Interviewer: The target is the ankyrin repeat and MYND domain-containing protein from Hexamita inflata.

Target sequence: MFSLGQSISIYKYPNGDIYKGDFVNNQKKGLGTYTWADGTKFEGIFSNDSLQYGTMTWPDGECYQGEFDNGRQHGKGKYSWPGGHVFQGVFKNDQRVNGKMTFKQGHIYQGTFKNDRYDGISTFIYPNGDNLFGKFDNGVFKGIE

Starting binder sequence: MVELTDRQRRALRYAYNPATFPGISPEERQELTDVLPEAFDKLMEQHREERRERARRRREAGR

Structure prediction before any mutation:
């Protein structure tokens, strides 16, 4: 399909992946869509074959929208699970660093993470407004120090 | 690999649907409430470890 002033290429990889978008110097660049053979899909901005910013959706309904670095979730982003849980905050190398994790039932963890686990001085909030403020270590509340 | 304990699974069920626990004692209710932060943390980590590894391998294969 062609439009005046628009260049769109479709490239089908041998492994079943599909890229729809532009190439500059044989590298993916600009707005595009990449669909992996297993149904995982990215829509967003490419630079030098790398994901920069966009939306990645997995077949089971998990979704990441935000910044990427070296193909990994990095910088500001939002991650959604099909059960209605949402994280919004900062990522580094596919791991949460700090932000707000909201569960469908109304519980909230707001604070920091290490190795994608609750860590550091943070707050867990129950739906009735009660909260646990203090030190978390590897997912476990340790109290106020 | 992070696995939920039976108590953590029970805490999650209680948080999701308290009505399925009609005879819960005040002591058990408090116990389930106390472990809930860790239970939620583990629930999310169980799924993300596998996805991070698959995403890393896909990025390598798609280069």

Designer: All complexes here are computer models, and every binding outcome is a prediction drawn from them.

Interviewer: What does Y16D do in the first trial?

Designer: It ranks far better and becomes the parent sequence. In the binder's first helix, tyrosine rests against target Q105, whereas aspartate forms a salt bridge with target K104. That charge pairing probably explains the gain.

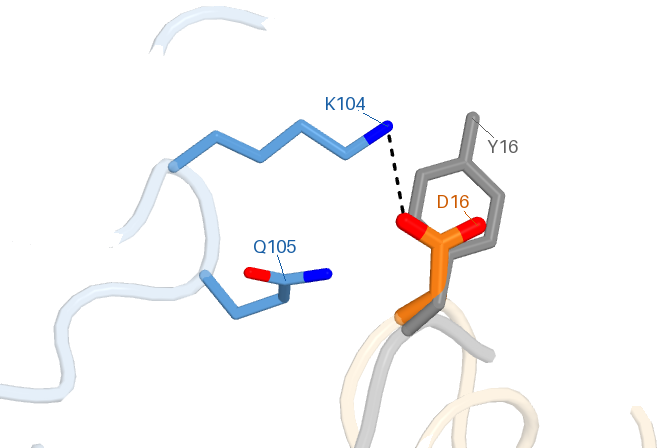
Y16D beside target K104 and Q105, with the old side chain gray, the new one orange and target residues blue. Only one of the repeated predictions is pictured each time, with dashes for its possible hydrogen bonds; the description keeps to bonds found in a majority of the models.

Interviewer: And M44I, in the second helix?

Designer: Predicted binding is improved, so I44 is kept. Both side chains contact target W81, H85, M101 and F103, but the stiffer, branched isoleucine may fit this largely hydrophobic patch more snugly. Nearby, binder R48 gains contacts with target Q73 and W81, while binder E45 loses its salt bridge to target R117.

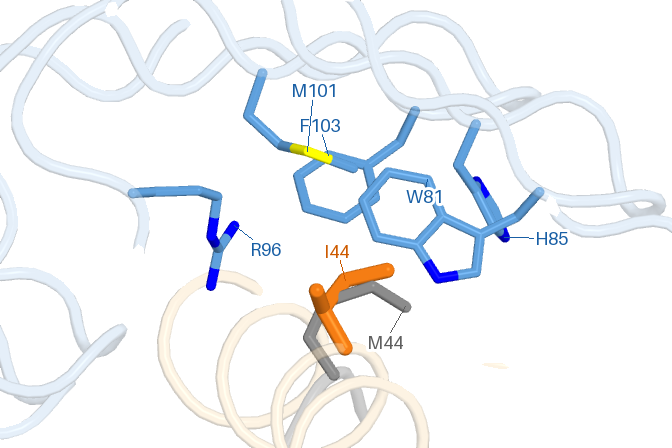
M44I with target W81, H85, M101 and F103.

Interviewer: How does V2Y+A15D+H47K fare?

Designer: It ranks far worse and is dropped. Y2, in a loop, reaches target H107, but D15 gives up alanine's contact with target Q105, and K47 lacks histidine's hydrogen bond to target E62. The binder shifts and loses the D16 salt bridge. No single substitution can be blamed.

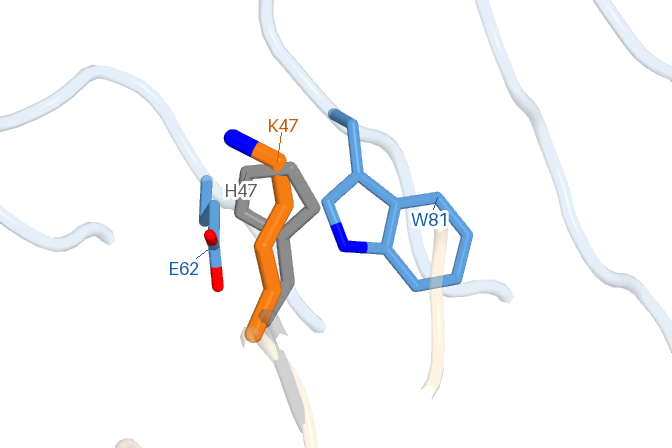
H47K with target E62 and W81.

Interviewer: What about L36F?

Designer: That is a large predicted loss, so leucine stays. It lies against target H107 and Y126, while phenylalanine meets target H85 and F103 instead. Binder F40 changes partners and the D16 salt bridge disappears, suggesting that the ring cannot fit where leucine does.

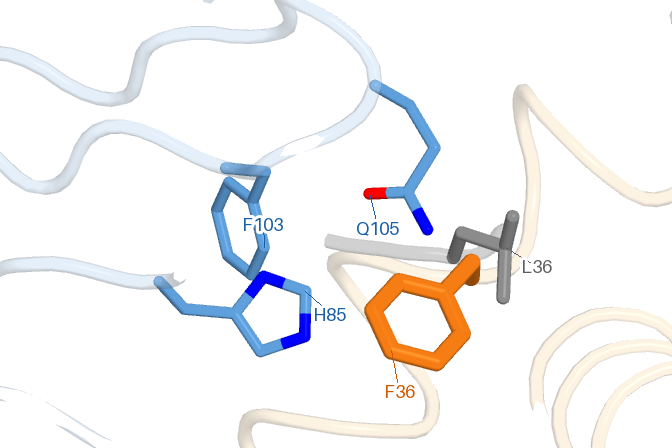
L36F with target H85, F103 and Q105, the old binder superimposed on the new pose.

Interviewer: What happens with R48L?

Designer: Predicted binding is essentially unchanged, and the parent sequence stands. Leucine gives up hydrogen bonds to target Q73 and the D94 backbone, and a salt bridge to D116. It still touches target Y79 and W81 and removes a positive charge near R96, so the effects may cancel.

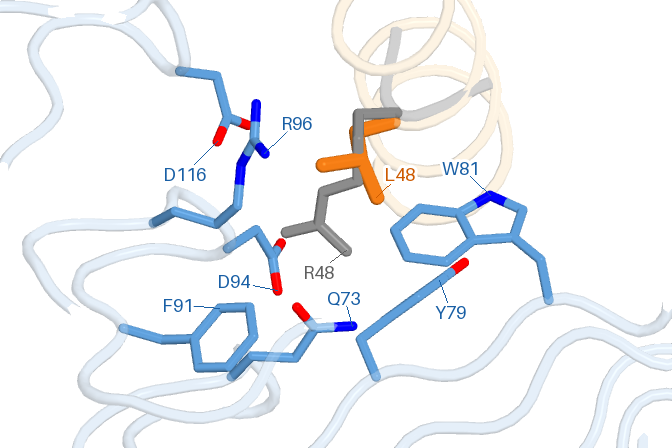
R48L with target Q73, Y79, W81, D94, R96 and D116.

Interviewer: And D41R?

Designer: It ranks far worse and is discarded. Aspartate forms a salt bridge with target R117 and a hydrogen bond to the Y118 backbone. The variant has no reliable placement, plausibly because arginine is much longer and would repel R117.

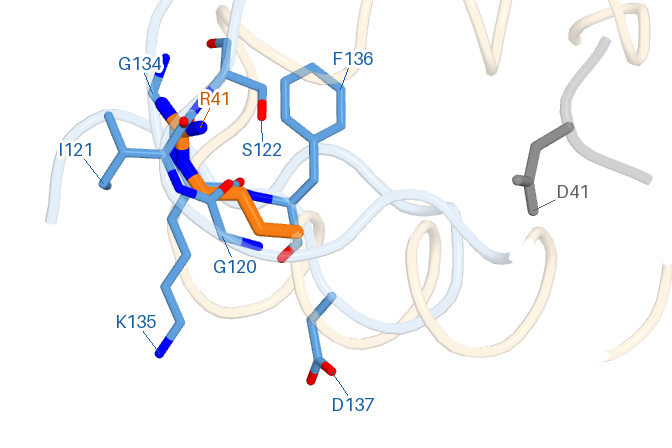
D41R superimposed on the earlier design's pose, with target G120, I121, S122 and G134 through D137.

Interviewer: What comes of P37D+R52A+R58A?

Designer: Predicted binding is sharply reduced, and none is kept. In the parent sequence, P37 sits against target F124 and Y126, while R52 and R58 pair with target D116 and D38. How the variant docks is uncertain. Putting a charge against aromatic rings and removing salt bridges could both hurt.

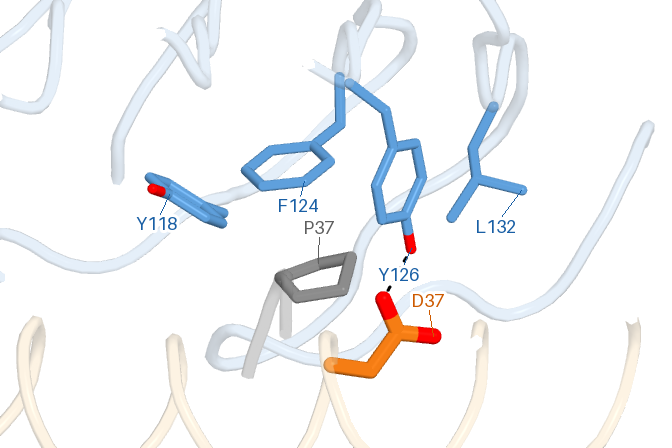
P37D with target Y118, F124, Y126 and L132.

Interviewer: Next is T33I+E38L.

Designer: The pair is predicted to improve binding and joins the parent sequence. I33 retains threonine's contact and backbone hydrogen bond with target Y126. L38 touches target G139 as well as V140, which glutamate already reaches. Nonpolar side chains may suit these surfaces better, though neither substitution is tried alone.

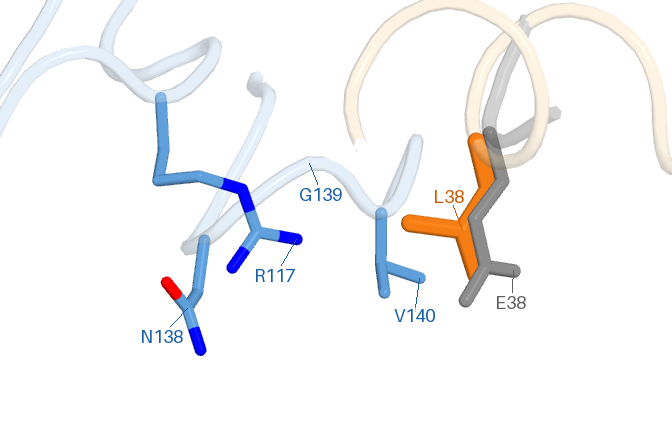
E38L with target R117, N138, G139 and V140.

Interviewer: What does Q8E do?

Designer: It ranks about the same and is not adopted here. Neither side chain at this first-helix position makes a lasting contact with the target.

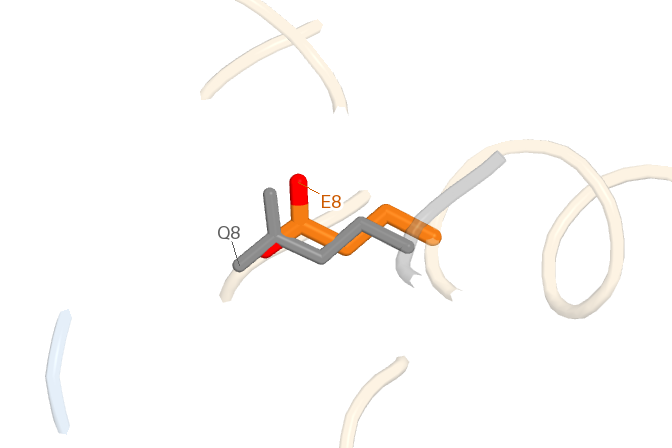
Q8E, with no target residue near enough to show.

Interviewer: And Q8E+A55E+A61T?

Designer: This is a predicted gain, and all three are carried forward. E55 hydrogen-bonds to target W58, where alanine has no stable contact, while positions 8 and 61 remain unengaged. E55 is a plausible contributor, but its effect is not isolated. Binder H47 also loses its hydrogen bond to target E62, and binder R58 its salt bridge to target D38.

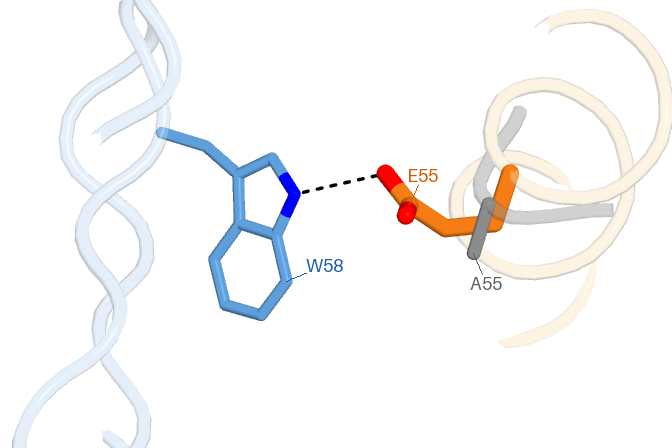
A55E with target W58.

Interviewer: How about P37F+H47R+R51H?

Designer: It ranks far worse and is set aside, with no dependable model of its binding. Phenylalanine may crowd proline's place by target F124 and Y126. The variant also replaces H47, which leans on target W81, and R51, which forms salt bridges with target D60 and E62.

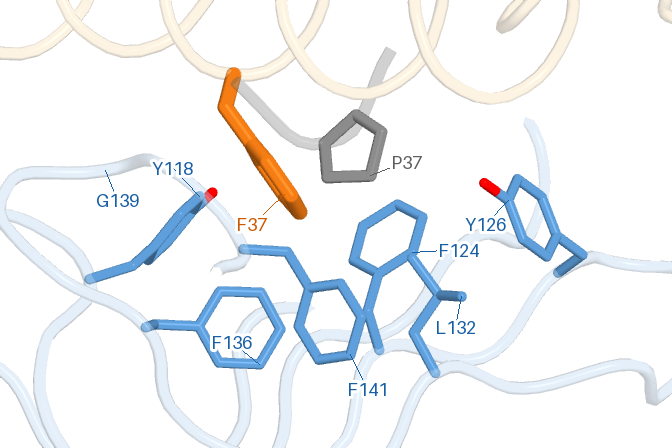
P37F with target Y118, F124, Y126, L132 and F136.

Interviewer: What about P37D+D41E+R48A?

Designer: It is predicted to bind far worse, so the parent sequence stays. The docking is unresolved. The substitutions alter proline's aromatic contact, the aspartate paired with target R117 and the arginine paired with target D116, and their effects cannot be separated.

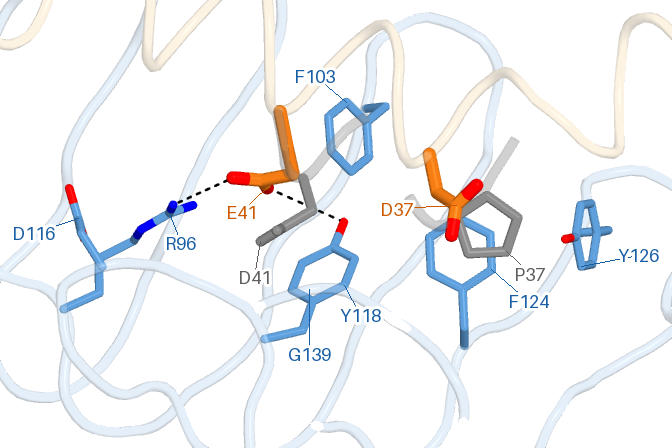
D41E and P37D with target R96, F103, D116, Y118, F124 and Y126.

Interviewer: And R10Y+D41E+R48A?

Designer: Again the predicted loss is large, and the variant, which cannot be placed reliably, is dropped. Binder R10 has no persistent target contact to lose, so suspicion falls on the disturbed polar contacts at 41 and 48.

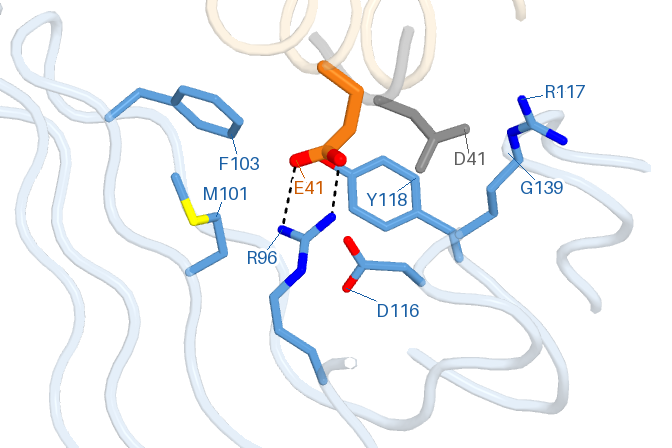
D41E with target R96, D116, R117, Y118 and G139.

Interviewer: What does D41E do alone?

Designer: It is predicted to impair binding greatly, so aspartate stays. Glutamate still touches target R117, Y118 and G139, but loses both the salt bridge and the backbone hydrogen bond. Binder E45 pairs with R117 instead. The charge is the same, so length appears crucial, and this substitution could suffice to explain the previous two losses.

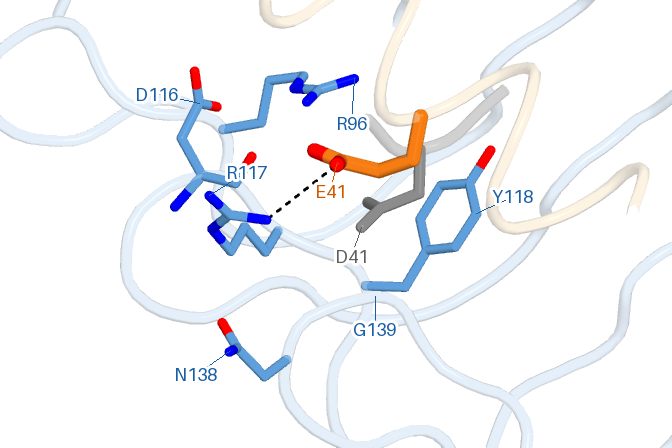
D41E with target D116, R117, Y118 and G139.

Interviewer: How does R48M compare?

Designer: It ranks about level with the parent sequence, which is retained. Methionine lies against target Y79, W81 and D116 without arginine's polar bonds, and binder R52 takes over the hydrogen bond to the target's D94 backbone. As with leucine, nonpolar contact seems an adequate replacement.

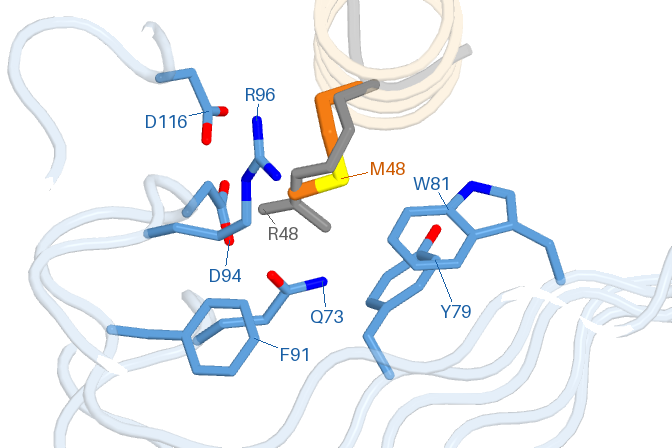
R48M with target Q73, Y79, W81, D94 and D116.

Interviewer: And I44H?

Designer: It ranks worse and is not kept. Histidine touches the same target residues, W81, H85, M101 and F103, so the contacts alone do not explain it. A polar ring may suit this patch less well than isoleucine.

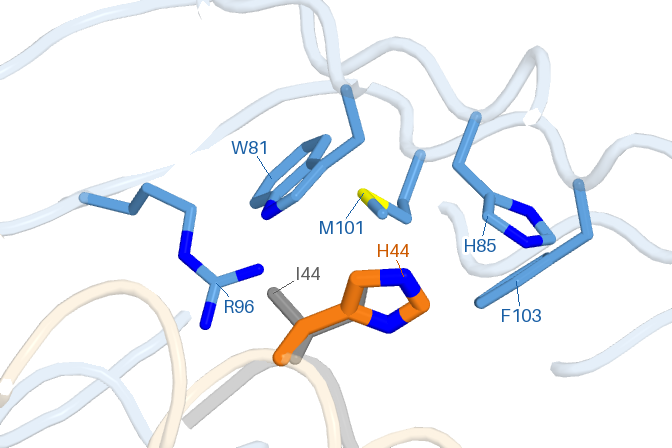
I44H with target W81, H85, M101 and F103.

Interviewer: What happens with F40W?

Designer: Predicted binding is reduced, and phenylalanine stays. Tryptophan keeps target F103, Q105 and F124 but trades H107 for H85. Binder I44 loses H85 and binder H47 loses target W81, so the larger ring may displace its neighbors.

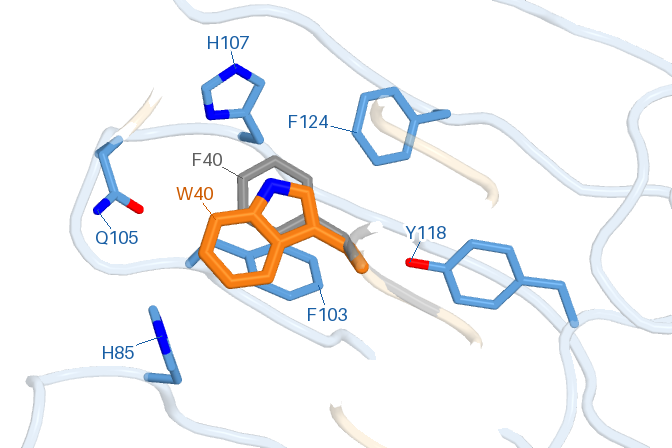
F40W with target H85, F103, Q105, H107 and F124.

Interviewer: What about P37L?

Designer: It ranks far worse and is dropped, with no trustworthy bound position. Hydrophobicity alone seems insufficient here. Proline's compact ring may fit against target F124 and Y126, or its backbone constraint may shape the second helix.

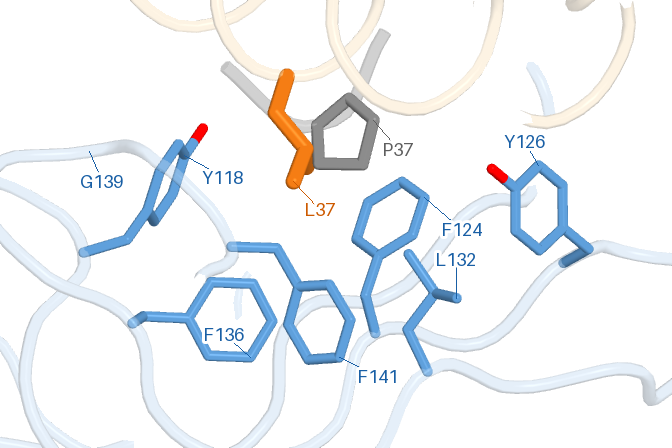
P37L with target Y118, F124, Y126 and L132.

Interviewer: And P37Y+I44W+R58T?

Designer: It is predicted to bind far worse and is not adopted. Y37 leaves target Y126 and reaches L132, F136, V140 and F141. W44 leaves target H85 and F103 for residues including Y79, F87 and D116. T58 keeps target W36 and adds M56. Binder R48 loses target Q73 and W81. The bulky rings may distort the fit despite their new contacts, though none is isolated.

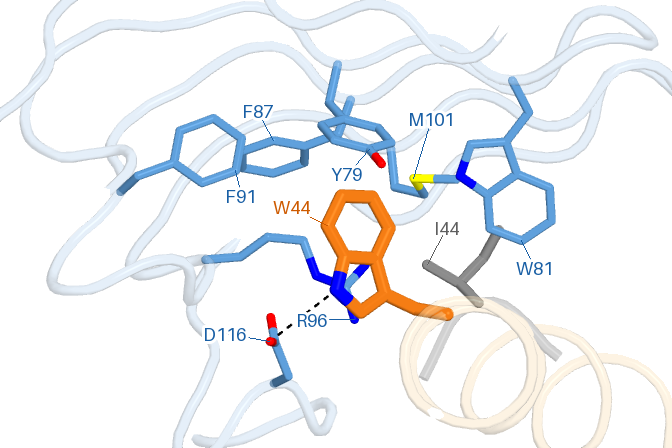
I44W with target Y79, W81, F87, R96, M101 and D116.

Interviewer: Which design is best overall?

Designer: The parent sequence carrying Q8E+Y16D+T33I+E38L+M44I+A55E+A61T ranks far better than the start and has a confidently predicted interface.

Final binder sequence: MVELTDRERRALRYADNPATFPGISPEERQELIDVLPLAFDKLIEQHREERRERERRRRETGR

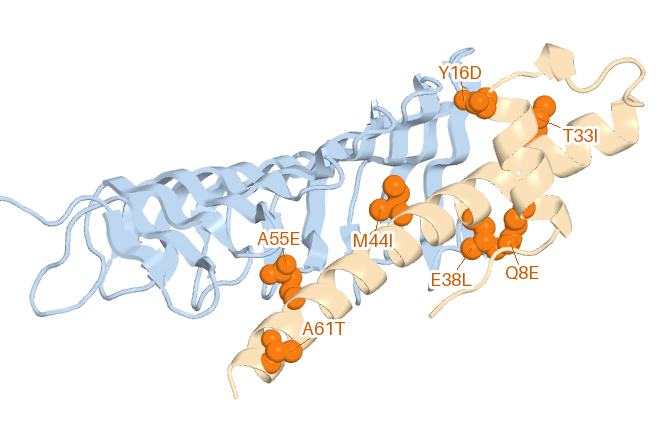
The final complex, with the target pale blue, the binder pale orange and side chains differing from the start as orange spheres.

Interviewer: What does this target want from a binder?

Designer: The predictions favor a helix laying closely fitted nonpolar side chains across the target's aromatic-rich strands: L36 against target H107, P37 against F124 and Y126, F40 against F103 and F124, and I44 against W81 and M101. They also favor a short acidic side chain at binder 41, meeting target R117 and the Y118 backbone, and aspartate at 16, facing target K104.

Nonpolar I33 and L38 are favored as a pair, and E55 only within its combination. Binder position 48 accepts arginine, leucine or methionine. The predictions argue against larger rings at 36 and 40, histidine at 44, replacing proline at 37, and lengthening or reversing the charge of the side chain at 41.